Side chains at the interface of a PxpB minibinder

The target is PxpB, a subunit of 5-oxoprolinase, from Actinomycetota. The sequence used here may cover just one domain of the protein. Its binding site combines a group of strands with neighboring loops rich in aromatic residues and prolines.

Target sequence: MLLRRCGTDALLVEVDSIHEVAAVRAALAGIPEIDELVPAARTVLVVGGLTEARRALENIDLTAEHPSSTREVVIPTHYDGPDLQLVADTARITPERVIELHTGATYEVAFCGFAPGFGYLTGLPEELQQPRLDEPRTKVPAGSVGIAGEFTAAYPRATPGGWRLIGRTEITLFDPRADPPTLLAPGDTVRFEVAG

Starting binder, 78 residues: GPEEILEMFRELPEKKVLKYGAIMVQNYPVFDEMPHDDLVYAVREILKLMSPKDRKRFKDLLKDLFPDDPDIKEVANQ

Co-folded model of the target and the binder:
Amino acid sequence: MLLRRCGTDALLVEVDSIHEVAAVRAALAGIPEIDELVPAARTVLVVGGLTEARRALENIDLTAEHPSSTREVVIPTHYDGPDLQLVADTARITPERVIELHTGATYEVAFCGFAPGFGYLTGLPEELQQPRLDEPRTKVPAGSVGIAGEFTAAYPRATPGGWRLIGRTEITLFDPRADPPTLLAPGDTVRFEVAG
Amino acid sequence: GPEEILEMFRELPEKKVLKYGAIMVQNYPVFDEMPHDDLVYAVREILKLMSPKDRKRFKDLLKDLFPDDPDIKEVANQ
């Protein structure tokens, strides 16, 4: 774990894995002097409260299992995505088995990124791991549920993208009027279920 | 393009822009989710949405994450 002062009032914490990011996030959670805690794939940015943050990190065990958030989000999904058959073919299983594996797993929001409300979900079964599309779509519909590499996610808005799309959800992932404006937050537990 | 993503940032409350902008740039070296020119453009536009205090924090973050990137450093030094 490497700690770097970032400007005058922020600390950039560098770690080697998403698991270690979760450890840092858990250790810093609830410190009232911290203005912002911004976990990403290999870093955590800490804005404000640097003395308190350094103290909390002093004896951190990066290998310890961390309590998940008590918050669980269920994402109702129509598994009618245009790439469902492609994912099934790549994995050498049926589309029905893709759905069974995807809904049967428990996911965690590792970090948000790409766009506000886009949560990178870990816990995807190895059988479902996918490359991106050879040619990205110019417009991925809002609510599209996709797989790329070891991640699954839902698109909060229509954007370009190369994830393989297995379904769609009607749940609102980004609402700028809400506080927080994103449905998903790092550390949340997520499950998908078949809608309708 | 990056304009669809920028519209989402424009909808955010001012005090939230730093958080989501920081996540985007922290992940870029790992995932490379957009062309470099699009990143430079997006970063420039997102900075315009921040308070003076948050703009300074974001510029410091950019310099730290992209020490050898002349285009990003130019944006961070404006």

The target's strands supply Cys6, Val38, Leu45 and Val47, while its loops supply Phe114, Pro116 and Phe174. Helix 1 of the binder lies against the loops, helix 4 sits over the strands, and helix 2 reaches both.

Every effect on binding below is judged by a computer model, and both structures and outcomes are computed rather than measured. Each design is made from, and compared with, the best one so far, called the parent.

1. With arginine in place of Lys16 and glutamine in place of Lys19, both in helix 2, the design ties with its parent in silico. Arginine keeps the salt bridge to the target's Asp179 and adds contact with Pro180 and Pro181, while glutamine rests against the target's Glu36 as lysine did. The existing interactions survive, which may explain the tie, and the starting binder remains the parent.

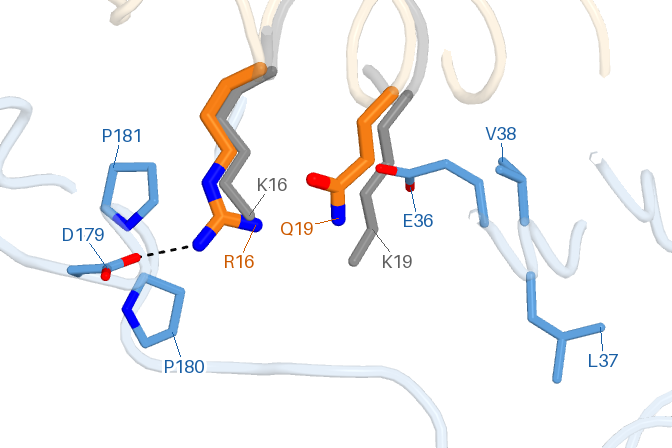
Arginine in place of Lys16 and glutamine in place of Lys19 near the target's Asp179 and Glu36, with old side chains gray, new ones orange and target residues blue. Throughout, dashed lines are the polar contacts of just the one model drawn; the description keeps to bonds found in a majority of the models.

2. Valine in place of Asp64, in helix 4, comes out far ahead in the prediction. Aspartate touched only the target's Cys6, whereas valine lies against both Cys6 and Arg4. Elsewhere, binder Gln26 picks up the target's Leu12, and binder Leu61 loses Cys6. A likely explanation is that this strand surface suits a nonpolar side chain better than a carboxylate, which is costly to strip of water. This design becomes the parent.

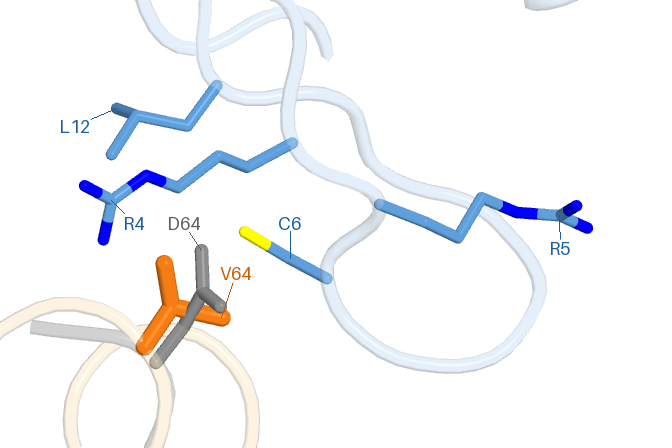
Valine in place of Asp64, beside the target's Arg4, Cys6 and Leu12.

3. Methionine in place of Gln26 in helix 2, with asparagine in place of Asp60 in helix 4, leaves the prediction about level. Glutamine made hydrogen bonds to the target's Thr43 and Val38 backbone. Methionine gives these up but reaches Val44 and Leu45, so packing may compensate for the lost bonds. Asparagine meets the target's Cys6 and Gly7 just as aspartate did. Neither mutation is kept.

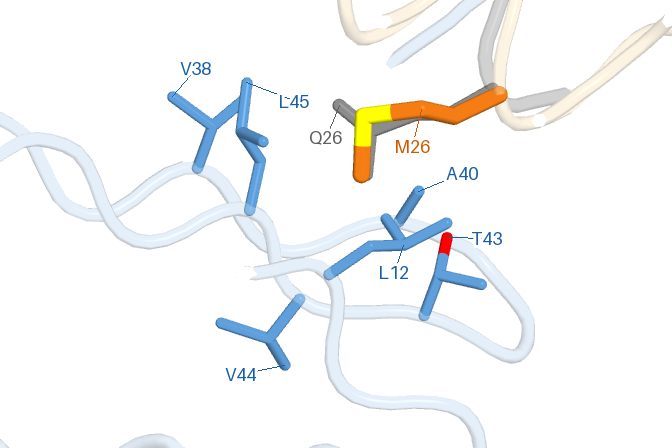
Methionine in place of Gln26, among the target's Val38, Thr43, Val44 and Leu45.

4. Lysine in place of Glu33, in the loop after helix 2, performs on a par with the parent in silico. Glutamate touched the target's Phe114, hydrogen-bonded to Tyr120 and formed a salt bridge with Arg132. Lysine finds no lasting partner, although binder Met24 now meets Phe114. The polar links seem to contribute less than their appearance suggests, and the parent stays.

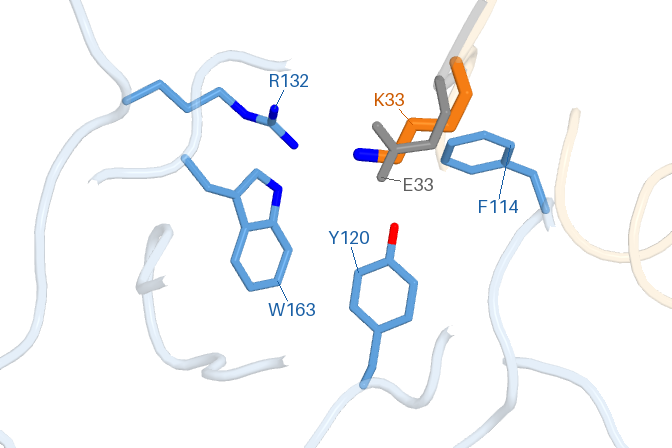
Lysine in place of Glu33, with the target's Phe114, Tyr120 and Arg132.

5. Putting tryptophan in place of Asn27, in helix 2, makes little difference to the prediction. Asparagine hydrogen-bonded to the target backbone at Ala41 and Cys112. The indole instead lies against Gly113, Phe114 and Tyr120 and bonds to that tyrosine, while binder Glu33 loses its links to Phe114 and Tyr120. This looks like an even exchange, and it is not carried forward.

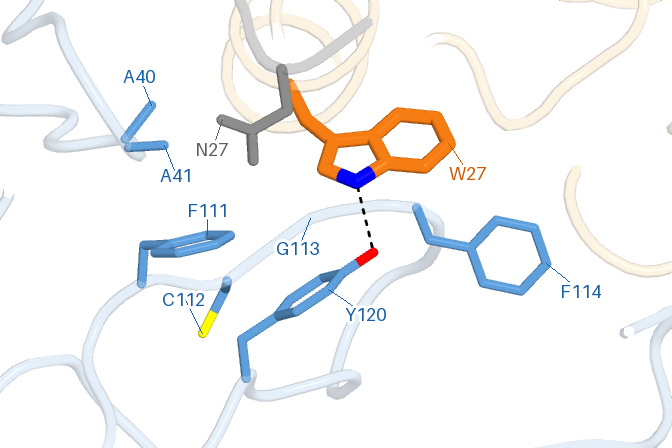
Tryptophan in place of Asn27, near the target's Ala41, Cys112, Phe114 and Tyr120.

6. A design with phenylalanine in place of Lys19 and methionine in place of Leu61 comes out even in the prediction. The ring touches the same target residues as lysine, Glu36 and Val38. In helix 4, methionine holds on to the target's Leu45 but loses Leu12, and binder Lys16 also drops its salt bridge to Asp179. Neither new side chain finds a new partner, and the parent is unchanged.

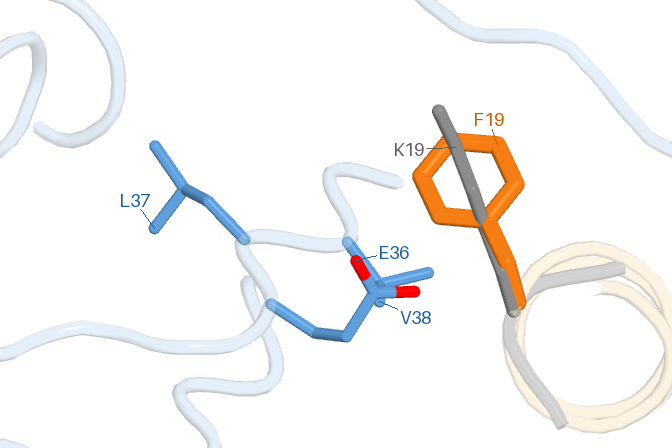
Phenylalanine in place of Lys19, alongside the target's Glu36, Leu37 and Val38.

7. Methionine in place of Glu33 and tyrosine in place of Val64 together match the parent in silico. Methionine gives up glutamate's polar links and rests on the target's Gly113 and Phe114. Tyrosine retains the target's Arg4 and Cys6, adds Arg5 and Leu12, and bonds to the Arg5 backbone. However, binder Asp60 loses the target's Gly7 and binder Leu61 loses Leu45, so the ring's gains may come at its neighbors' expense. Both mutations are left behind.

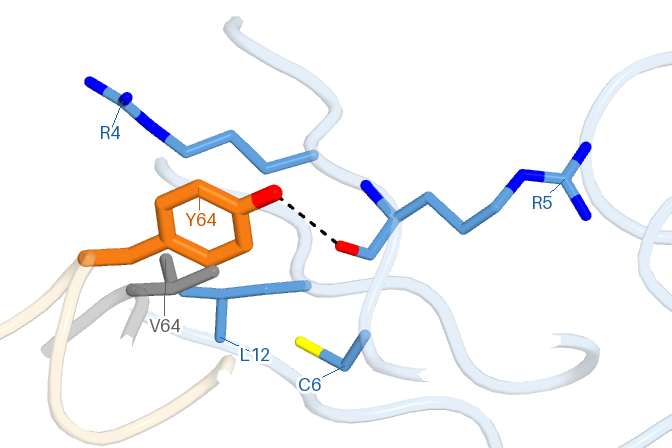
Tyrosine in place of Val64, by the target's Arg4, Arg5, Cys6 and Leu12.

8. With glutamate in place of Ile23 in helix 2 and leucine in place of Arg57 in helix 4, the design outperforms its parent in silico. Glutamate sits against the target's Val38 and Cys112, as isoleucine did. Arginine formed salt bridges with the target's Asp9 and Asp35, while leucine forgoes them, keeps Val47 and adds Ala10. A compact nonpolar side chain may suit that patch, but the mutations arrive together, so neither can take the credit alone. Both pass into the new parent.

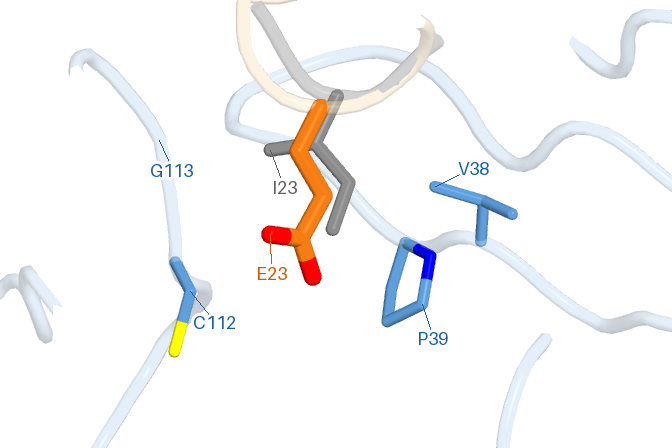
Glutamate in place of Ile23, next to the target's Val38 and Cys112.

9. Tyrosine in place of Lys19, paired with tryptophan in place of Gln26, comes out behind in the prediction. Tyrosine touches the target's Glu36 and Val38 but lacks the salt bridge to Glu36 that lysine makes in this parent. Tryptophan gains the target's Leu12 and Leu45 and still bonds to Thr43, but loses the Val38 backbone bond. In helix 1, binder Glu4 and Ile5 lose the target's Thr159, and Met8 loses Pro156. Two bulky rings may shift how the binder sits, though their effects cannot be separated. The parent stands.

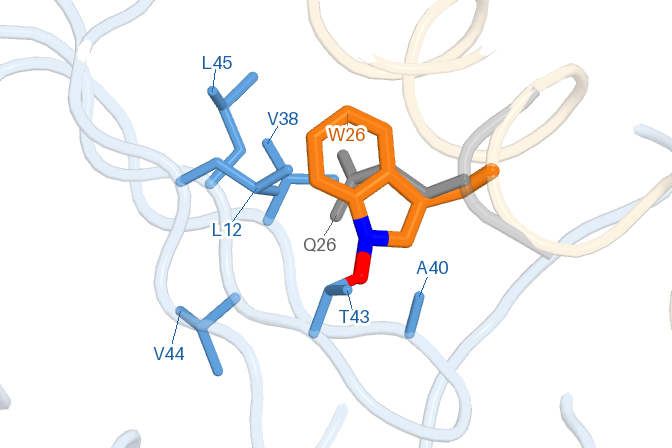
Tryptophan in place of Gln26, among the target's Leu12, Val38, Thr43 and Leu45.

10. Leucine in place of Glu11, in helix 1, draws level with the parent in silico. Contact with the target's Pro176 persists, while the salt bridge to Arg157 disappears. That charge pair apparently adds little, as is common where water competes for both partners. The mutation is not adopted.

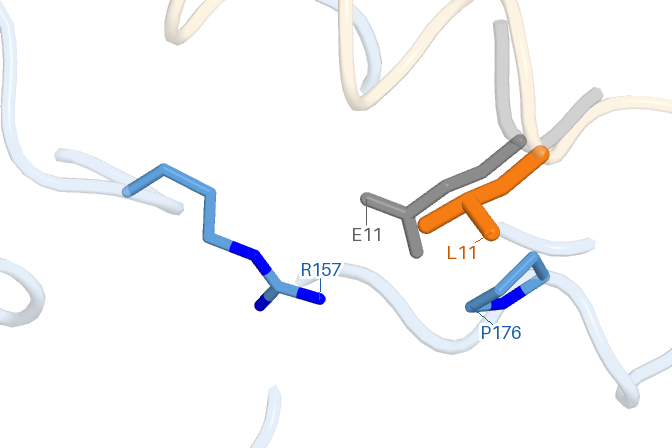
Leucine in place of Glu11, with the target's Arg157 and Pro176.

11. Serine in place of Ile5 in helix 1, plus arginine in place of Glu23, hardly moves the prediction. Serine still meets the target's Phe114 and Ala115 but not Thr159, and binder Pro2 and Phe9 now touch Phe114, perhaps making up for the smaller side chain. Arginine keeps the target's Cys112 and trades Val38 for Pro186. The tie suggests that binder position 23 does not require a negative charge. The parent is retained.

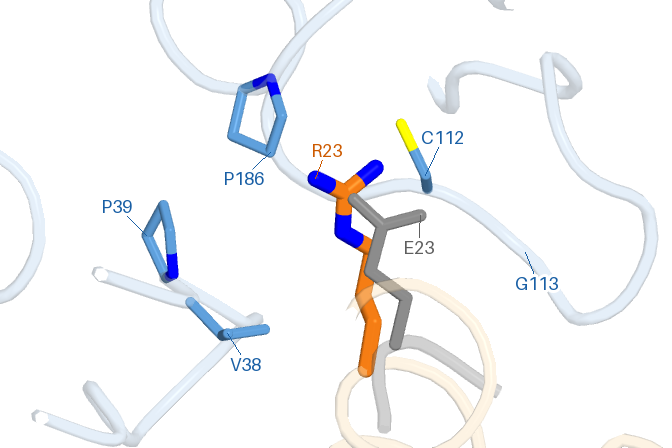
Arginine in place of Glu23, near the target's Val38, Cys112 and Pro186.

12. Combining glutamate in place of Phe31, in helix 2, with asparagine in place of Asp60 gives a tie in silico. Phenylalanine nestled among the target's Ala41, Phe111, Tyr120 and Phe151. Glutamate instead hydrogen-bonds to Tyr120 and the Phe114 backbone, and its own backbone bonds to Arg132, possibly offsetting the lost aromatic packing. Asparagine again preserves contact with the target's Cys6 and Gly7. Neither goes forward.

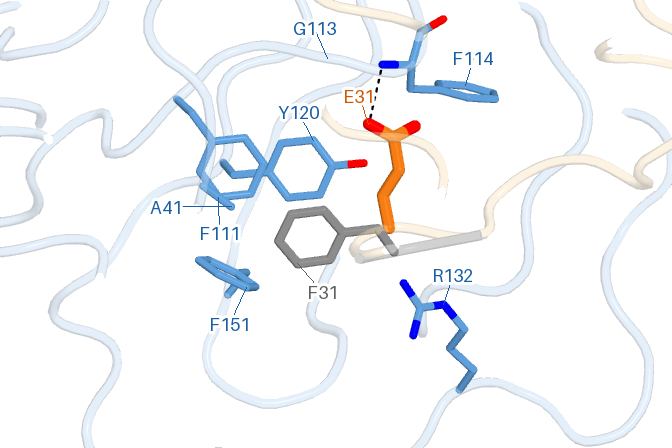
Glutamate in place of Phe31, among the target's Phe111, Phe114, Tyr120, Arg132 and Phe151.

13. Tryptophan in place of both Glu11 and Asn27 comes out neither ahead nor behind in the prediction. Binder Trp11 touches the target's Pro176 without the salt bridge to Arg157. Binder Trp27 again swaps asparagine's backbone bonds for contact with the target's Gly113, Phe114 and Tyr120. Both echo earlier single mutations at these positions, and the parent stays as it is.

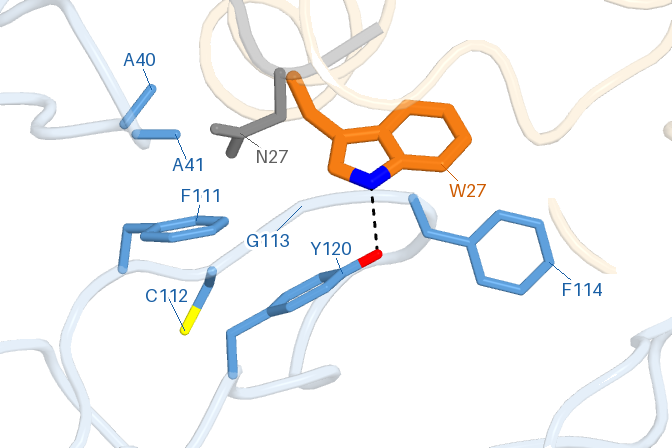
Tryptophan in place of Asn27, beside the target's Gly113, Phe114 and Tyr120.

14. With valine in place of Glu4, in helix 1, the design performs much like its parent in silico. Glutamate lay against the target's Ala158 and Thr159, and valine lies against Arg157 and Thr159. Farther away, binder Lys53 gains a salt bridge to the target's Asp9, while binder Met8 loses Pro156. These shifts bring no clear predicted benefit, and valine is not kept.

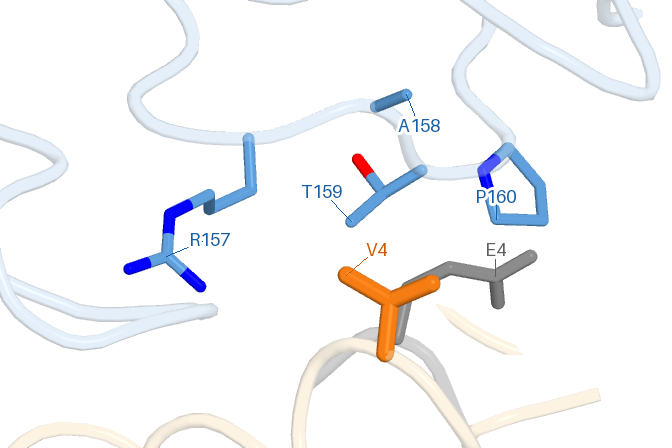
Valine in place of Glu4, by the target's Arg157, Ala158 and Thr159.

15. Arginine in place of Glu11 leaves the prediction essentially unchanged. It keeps contact with the target's Pro176 and loses the salt bridge to Arg157, just as leucine and tryptophan did. Even a reversed charge is tolerated, which strengthens the inference that this bridge is dispensable. The parent keeps its glutamate.

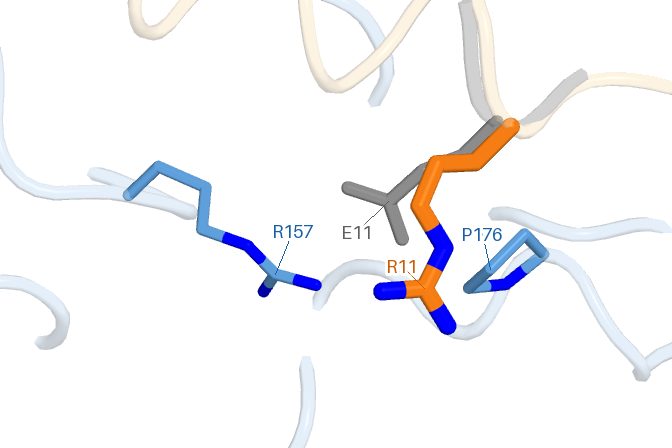
Arginine in place of Glu11, with the target's Arg157 and Pro176.

The best overall is design 8, which carries glutamate in place of Ile23, leucine in place of Arg57 and valine in place of Asp64. It far outperforms the starting binder in silico, and its interface is predicted with confidence.

Final sequence: GPEEILEMFRELPEKKVLKYGAEMVQNYPVFDEMPHDDLVYAVREILKLMSPKDRKLFKDLLKVLFPDDPDIKEVANQ

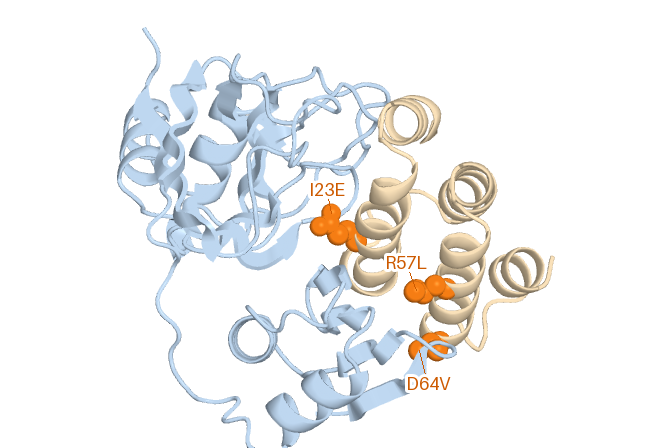
The whole final complex, with the target pale blue, the binder pale orange and the side chains that differ from the start as orange spheres.

What does PxpB want from a binder? The predictions favor nonpolar side chains where helix 4 crosses the target's strands. The clearest case is binder position 64, against the target's Arg4 and Cys6, where valine does far better than aspartate and tyrosine, tried in a pair, adds nothing more. Leucine at binder position 57, over the target's Ala10 and Val47, fits the same pattern, although its gain is shared with Glu23.

In the modelled complex, binder Ile5, Met8, Phe9, Leu12 and Tyr20 cover the target's loops around Phe114, Pro116, Phe174 and Pro181. Hydrophobic side chains look appropriate there, though most are untested and position 5 accepts serine in a paired design. Binder positions 26, 27 and 31 appear to accept either hydrogen bonding or packing, and the salt bridges from Glu11 and Glu33 seem optional. The combination to avoid, according to the predictions, is tyrosine at 19 with tryptophan at 26, and a larger side chain that touches more of the target is no assurance of stronger predicted binding.